Mutations of a minibinder against an actinomycete luciferase domain-containing protein

A surface crowded with arginines poses a chemical problem for a binder: its charged groups are flexible and well hydrated, and any new contact must compete with water. The site considered here, on a luciferase domain-containing protein from Actinomycetes, mixes such residues with exposed loop backbone and a few aromatic rings. The binder is a helical minibinder of 81 residues. All structures and binding outcomes described here are computational predictions, not measurements.

Target sequence: MSKSLRDALAGLDGVVEARSAFKDETAYWVNGKEIAHFEGERAIDIRLTRAGIRDRRQELRADPRVRLRPTASDWLTVEFAAADEEFVVALVEAAAAVHRAPTGTIAEPPPTGSDLARRRRFH

Starting binder sequence: SRFERLLAQARSLNAEELRAFAQANFDADDDEEYDLGMRVLKRVARRLAREKGEVTEEDLEEIFEEGGANTLIQFIERLEQ

Backbone model:
């Protein structure tokens, strides 16, 4: 995965780069919620939410880079090459927008230490 | 009630069967159907967690918040071994 992709994701408003609660990968968090994490070098899981996926279902189903879950889920997967990085950033930005803290509230940070370890045990 | 009948069916299912069950019974664009399905899956997860004794109520609430039906079924799968 490229440094420029990681820099772009970490630069999104309200997004914090930290470790994933699901697996030993780099993840992106908004207001205490994990919204994306890498699946190795060429895939990323993105928490667009069930409603967000529903609203975009036709375009997402038609895109060969996108894999939708067979069960209703908040998450989708994008398999990407270097040429697809702007597409990845756009989808993670859409996920971030859904999860941002309300205006005038303080965003919750990602979990760390024992809180993160505990979450990791159950994923 | 529909909840109780679905719960009775779901209690006998392993995680793989629960995935198929959720697709058949809860995987709709209807928010009420999804909420019913989540309620059933949460009750199954809670009972299994209590049987294992390894998971606190606070742990369950965090898992319930993280990813919806698919995440919850994965959690049940891990509790099964």
């Amino acid at each position: 995965m490229s440094k420029s992709l990681r820099d772009a994701l970490a630069g999104l408003d309200g997004v914090v780069e930290a470790r994933s609660a699901f697996k030993d990968e780099t993840a992106y968090w908004v207001n205490g919620k994990e919204i994306a994490h890498f699946e190795g070098e060429r895939a990323i899981d993105i928490r667009l939410t069930r409603a967000g996926i529903r609203d975009r279902r036709q375009e997402l189903r038609a895109d060969p880079r996108v894999r939708l879950r067979p069960t209703a889920s908040d998450w989708l997967t994008v398999e990407f090459a270097a040429a697809d990085e702007e597409f990845v950033v756009a989808l993670v930005e859409a996920a971030a927008a859904v999860h941002r803290a309300p205006t005038g509230t303080i965003a919750e940070p990602p979990p760390t230490g024992s809180d993160l370890a505990r979450r990791r045990r159950f994923h | 009630s529909r909840f109780e009948r679905l719960l009775a069916q779901a209690r006998s299912l392993n995680a793989e069967e629960l995935r198929a069950f959720a697709q058949a019974n809860f995987d709709a664009d209807d928010d009420e159907e999804y909420d019913l399905g989540m309620r059933v899956l949460k009750r199954v997860a809670r009972r299994l967690a209590r049987e294992k004794g390894e998971v606190t109520e606070e742990d369950l609430e965090e898992i319930f918040e993280e990813g919806g039906a698919n995440t919850l079924i994965q959690f049940i799968e891990r509790l099964e071994q």

In the starting model, binder Asp29 and Asp31 face a target helix bearing Arg50, Arg54 and Arg57. Binder Asp59 and Glu62 meet Arg118 and Arg119 near the target's C-terminus, while binder Val55, Ile63 and Phe75 gather around target Phe122. Each mutant is made from, and compared with, the running best, which is initially this design.

The G67L mutation is predicted to hurt binding. Binder Gly67 lies in the loop between helices 4 and 5 and only grazes target Arg47, Ser73, Asp74 and Trp75. With leucine there, the binder cannot be placed on the target with confidence, so no new contacts can be described. Glycine allows backbone angles that other residues resist, and the loop may need that freedom.

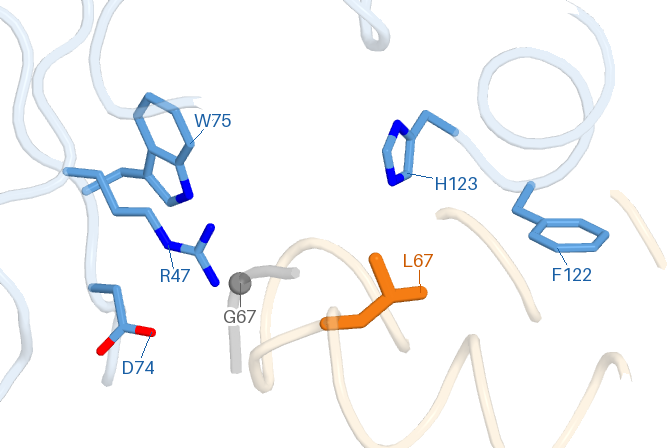
Close-up of G67L near target Arg47, Asp74 and Trp75, with the old side chain in gray, the new one in orange and target residues in blue. Here and below, any dashes link polar atoms that lie close in one sampled model; only those that persist from model to model count as bonds in the text.

Following D29M, the modelled complex is less stable. Asp29, in the loop before binder helix 3, forms a salt bridge with target Arg57. Methionine has no charge to offer the arginine, which plausibly accounts for the loss, although the mutant yields no reliable bound structure to inspect. The starting design remains the running best.

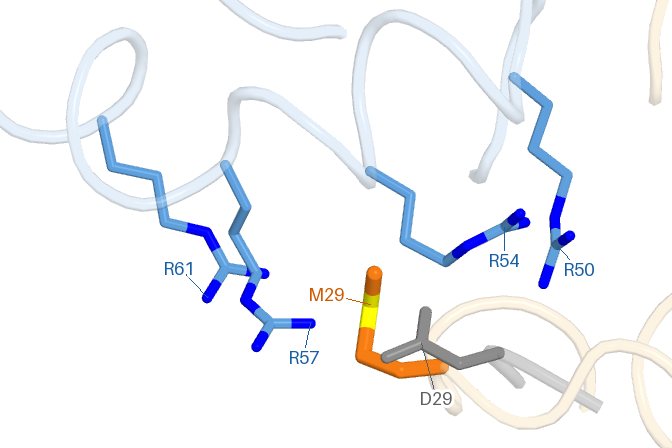
Close-up of D29M with target Arg50, Arg54 and Arg57.

The E62K+N70E mutant has stronger predicted binding than the running best and replaces it. On binder helix 4, Glu62 gives up its salt bridges to target Arg118 and Arg119, and the incoming lysine brings a like charge close to Arg119. On helix 5, Asn70 only brushes the target loop at Arg69, Ala72 and Ser73, whereas Glu70 makes a backbone-to-backbone hydrogen bond with Ala72. Elsewhere, binder Thr71 settles against target Phe22, and binder Glu54 and Arg78 gain hydrogen bonds to target Arg118 and Arg121, respectively. Closer seating on the loop may outweigh the repulsion, but the two mutations are not tested separately.

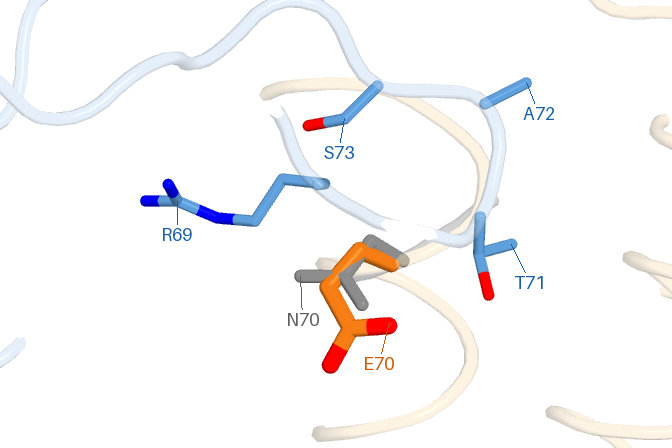
Close-up of N70E with target Arg69, Thr71, Ala72 and Ser73.

Of the running best and the T71E mutant, the better binder is predicted to be the mutant, which is carried forward. Thr71, on binder helix 5, rests against target Phe22. The longer glutamate instead lies along target Ser73 and Trp75 and hydrogen-bonds to Ser73 and the backbone of Asp74. Binder Glu70 also packs against target Thr71 and Ser73, though binder Gly67 loses a backbone hydrogen bond with target Asp74. A side chain that combines reach with a polar tip appears to suit this stretch of exposed hydrogen-bonding groups.

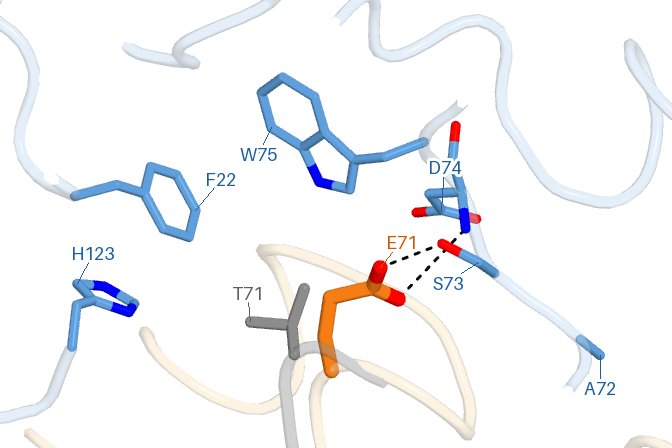
Close-up of T71E with target Phe22, Ser73, Asp74 and Trp75.

Evaluation of A28E+K62D+E66Q indicates an improvement in predicted binding, and this mutant becomes the running best. At binder loop position 28, glutamate keeps alanine's backbone hydrogen bond to target Arg50 and also reaches Ala72, packing against it and bonding to its backbone. Binder Asp62 replaces the repulsive lysine and restores salt bridges to target Arg118 and Arg119. Binder Gln66, on helix 4, retains glutamate's hydrogen bonds to target Trp75 and His123, loses the one to Arg47, and leans on target Phe22. Nearby, binder Glu58 pairs with target Arg118 as binder Glu54 releases Arg118 and Arg121. The restored charge pairing is an attractive explanation, but the gain can be assigned only to the three mutations together.

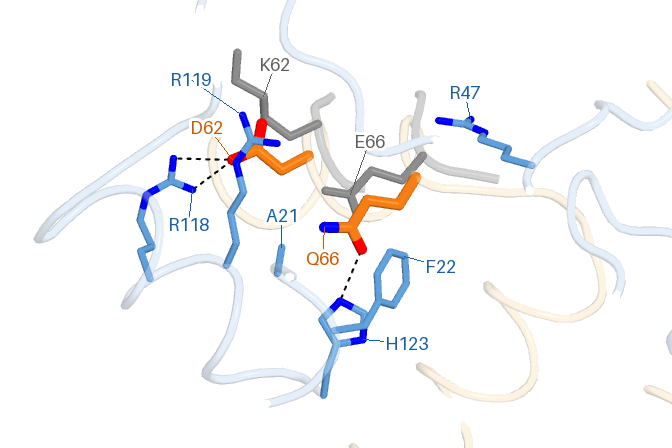
Close-up of E66Q and K62D with target Phe22, Arg47, Arg118, Arg119 and His123.

The G68D mutation greatly weakens predicted binding. Binder Gly68, in the loop before helix 5, has only glancing contact with target Ala72, Ser73 and Asp74. Aspartate adds hydrogen bonds to Ser73 and the backbone of Asp74, but places its negative charge beside that of Asp74. Binder Arg19 and Gln23 also lose their contacts with target Pro70. Repulsion, reduced loop freedom or both probably outweigh the new bonds; even an arginine-rich site can have locally acidic spots.

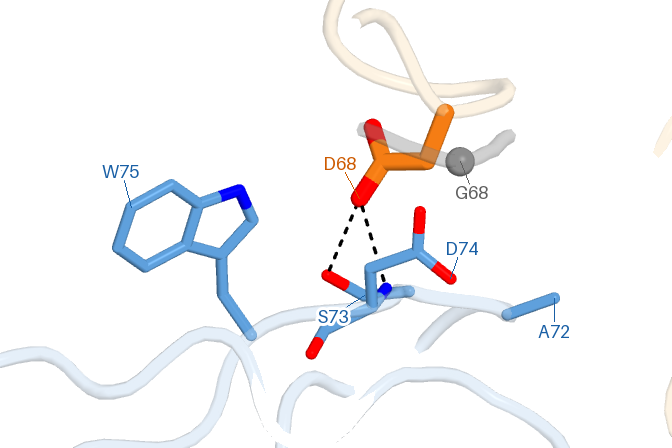
Close-up of G68D with target Ser73, Asp74 and Trp75.

With D59E, the complex is computed to be less stable. Asp59, on binder helix 4, packs against target Arg118 and Phe122 and forms salt bridges with Arg118 and Arg121. Glutamate preserves the packing and the bridge to Arg121 but loses the bridge to Arg118. Since the charge is unchanged, the extra methylene probably carries the carboxylate out of position to serve both arginines.

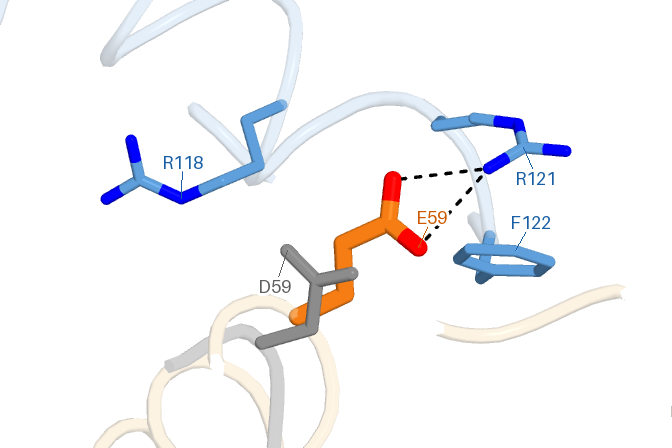
Close-up of D59E with target Arg118, Arg121 and Phe122.

For the D31G mutant, predicted binding is far weaker than that of the running best. Asp31, on binder helix 3, bridges target Arg50 and Arg54, while glycine makes only marginal contact with Arg50. More distant contacts also lapse, including that of binder Arg19 with target Pro70. The carboxylate seems to anchor this side of the interface, and glycine may additionally loosen the helix.

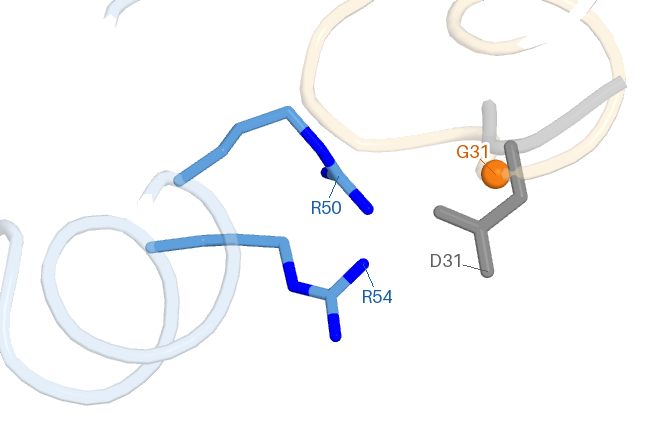
Close-up of D31G with target Arg50 and Arg54.

Between the running best and D31F+V55N+E70V, the prediction strongly favors the running best. The mutant has no dependable bound arrangement, so only what it removes can be considered. Phenylalanine takes away the charge that binder Asp31 presents to target Arg50 and Arg54. Asparagine puts a polar amide where binder loop residue Val55 lies against target Phe122. Valine lacks the side-chain hydrogen bonding of binder Glu70, which engages target Thr71 and runs along Arg69 and Pro70. Any of these could contribute, and their shares are unresolved.

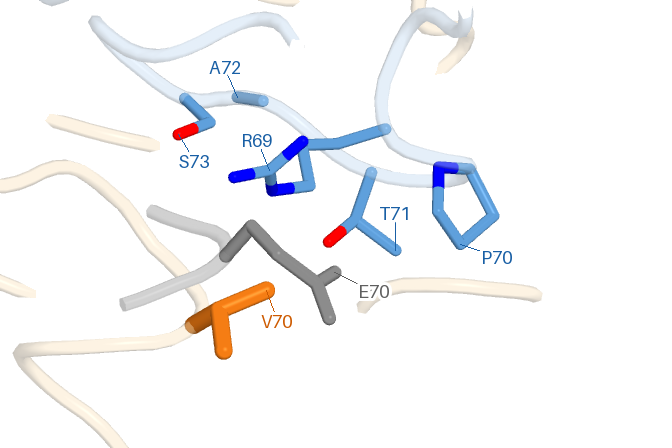
Close-up of E70V with target Arg69, Pro70, Thr71 and Ala72.

When E58R+E65P+E71L is evaluated, predicted binding falls sharply, and no trustworthy complex emerges. On binder helix 4, arginine reverses the charge of Glu58, a partner of target Arg118. Proline removes the salt bridges from binder Glu65 to target Lys33 and Arg47 and may distort the helix. Leucine cannot reproduce the polar contacts of binder Glu71, which in the running best pairs with target Arg69 and hydrogen-bonds to Ser73. Each mutation removes an acid that faces a basic residue, but none can be singled out.

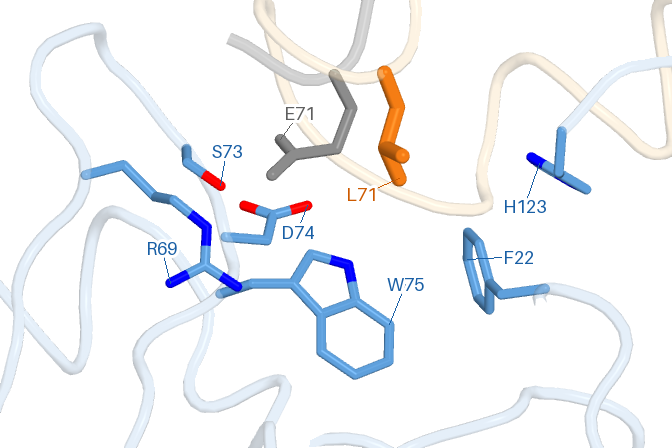
Close-up of E71L with target Arg69, Ser73 and Trp75.

The A22F mutation is predicted to help binding and is kept in the running best. Ala22, on binder helix 2, has no persistent contact with the target, whereas phenylalanine reaches target Thr71. Alongside it, binder Gln23 gains a hydrogen bond to Thr71, and binder Ala69 packs against target Ala72. The larger residue may help this edge of the binder settle on the target loop, though these contacts do not establish that the ring itself is responsible.

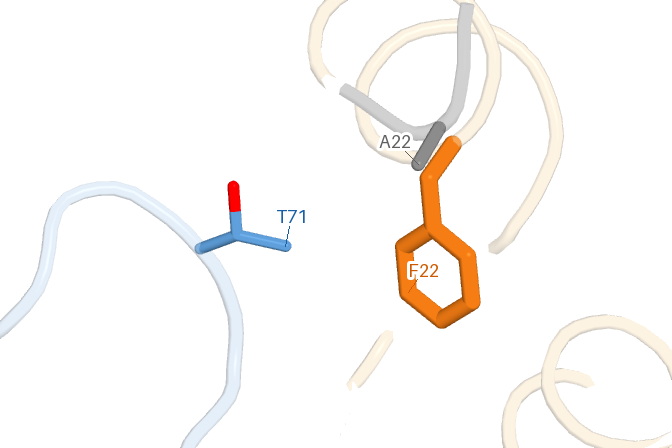
Close-up of A22F with target Thr71.

Following G67L, now made in this running best, the modelled complex is much less stable. Binder Gly67 lightly contacts target Arg47, Asp74 and Trp75, while leucine packs against target Phe22. Binder Leu79 also reaches target Phe122, but binder Glu58 loses its hold on target Arg118 and binder Asp29 its backbone hydrogen bond to target Arg54. Accommodating leucine in the loop seems to shift the binder at the expense of polar contacts elsewhere, consistent with the earlier result at this position.

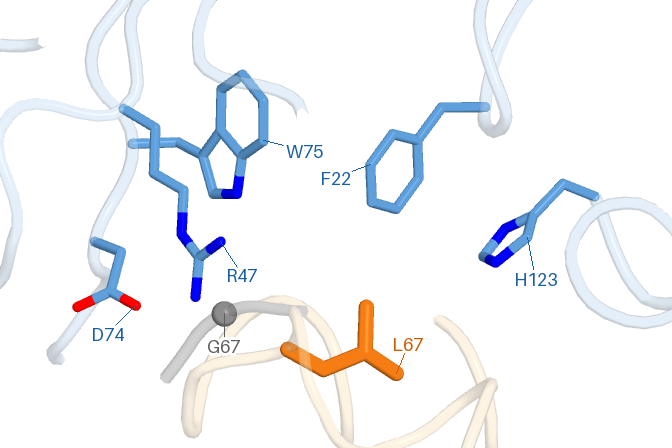
Close-up of G67L with target Phe22, Arg47, Asp74 and Trp75.

The D31H mutant is predicted to bind far more weakly than the running best. Histidine scarcely reaches target Arg50 and Arg54, the salt-bridge partners of binder Asp31, and neighboring Asp29 loses its backbone hydrogen bond to Arg54. Histidine is polar and bulkier than glycine, yet it too fares poorly here, which points to negative charge as the property needed.

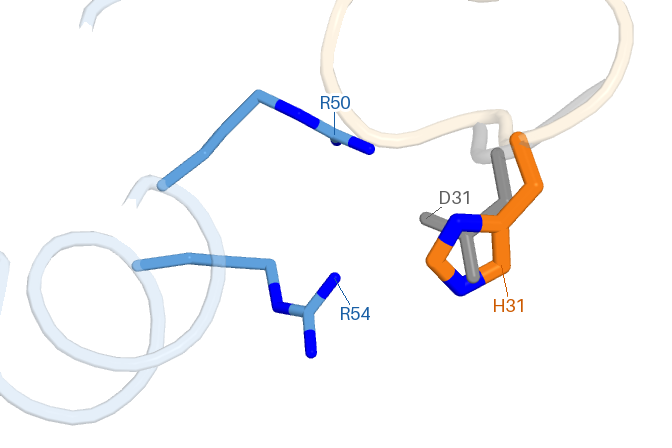
Close-up of D31H with target Arg50 and Arg54.

Of the running best and F22K+Q66W, the better predicted binder is the running best, by a wide margin. Lysine at binder position 22 retains little of the phenylalanine's contact with target Thr71, and binder Arg19 and Gln23 disengage from the target's Pro70 and Thr71 loop, although binder Phe26 now meets Thr71. Tryptophan at binder position 66 keeps the contacts of glutamine and adds packing against target Phe122 and His123. The added positive charge or the bulky indole could be displacing helix 2, but their effects cannot be separated.

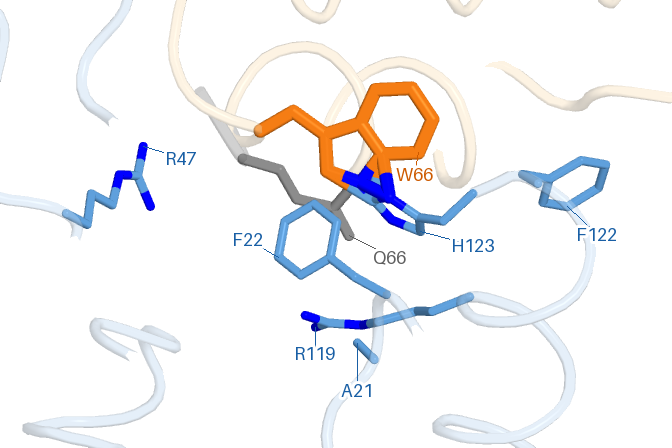
Close-up of Q66W with target Phe22, Phe122 and His123.

Evaluation of E58D+E71L shows a large loss in predicted binding. Binder Glu58 lies along target Arg118 and pairs with its charge, while the shorter aspartate makes no lasting target contact. Binder Leu71 packs against target Phe22, as threonine did, and abandons the contacts of glutamate with Arg69, Ser73 and Trp75. Both mutations thus forfeit a salt bridge, and either or both may underlie the result.

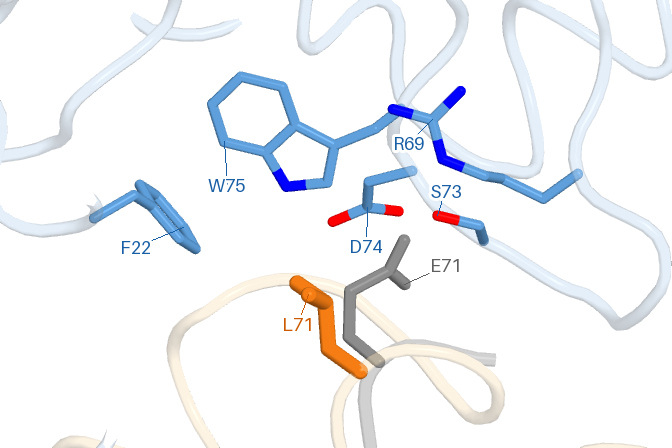
Close-up of E71L with target Phe22, Arg69, Ser73 and Trp75.

The F22E mutation is roughly neutral for predicted binding, and the running best keeps its phenylalanine. Glutamate at binder position 22 only skims target Thr71. Binder Gln23 loses its hydrogen bond to that residue and binder Glu28 its bond to target Ala72, while binder Ile73 comes to rest on Thr71. The contacts do not readily explain the tie, which suggests that an aromatic ring is dispensable here.

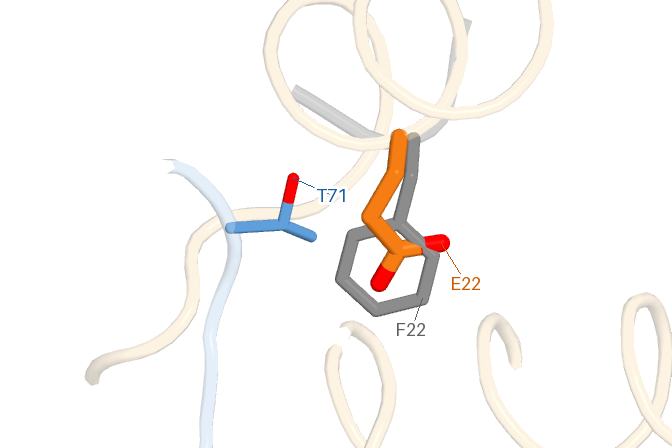
Close-up of F22E with target Thr71.

The best design overall differs from the start by A22F+A28E+E62D+E66Q+N70E+T71E. Its predicted binding is far stronger than that of the starting design, and its interface is modelled with confidence.

Final binder sequence: SRFERLLAQARSLNAEELRAFFQANFDEDDDEEYDLGMRVLKRVARRLAREKGEVTEEDLEDIFEQGGAEELIQFIERLEQ

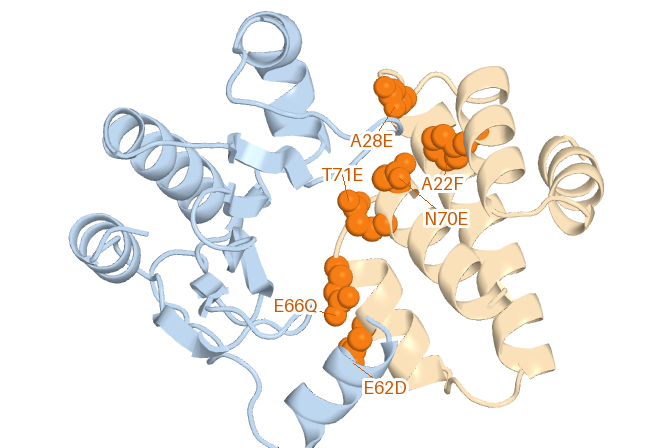
The whole final complex, with the target in pale blue, the binder in pale orange and side chains that differ from the start as orange spheres.

The predictions favor a binder that meets this target's basic residues with accurately placed carboxylates. The clearest cases are binder Asp31 against target Arg50 and Arg54, Asp29 against Arg57, Asp59 against Arg118 and Arg121, and Glu71 beside Arg69, Ser73 and Trp75. Length matters as well as charge, since aspartate is preferred to glutamate at position 59. Binder Glu58 and Asp62 at target Arg118 and Arg119, Glu65 at Lys33 and Arg47, Glu28 and Glu70 along the Ala72 loop, and Gln66 at His123 extend the polar network, though their support comes only from combined mutations.

In the favored model, binder Val55, Ile63 and Phe75 provide nonpolar cover for target Phe122, and binder Tyr34 lies against target Arg50 and Ala72. Binder position 22 accepts phenylalanine or glutamate about equally, while positions 67 and 68 fare best as glycine among the residues tried. The predictions disfavor neutralizing the anchoring aspartates, putting leucine in the glycine loop, placing an acid at position 68 beside target Asp74, and gaining hydrophobic contact at the cost of established salt bridges.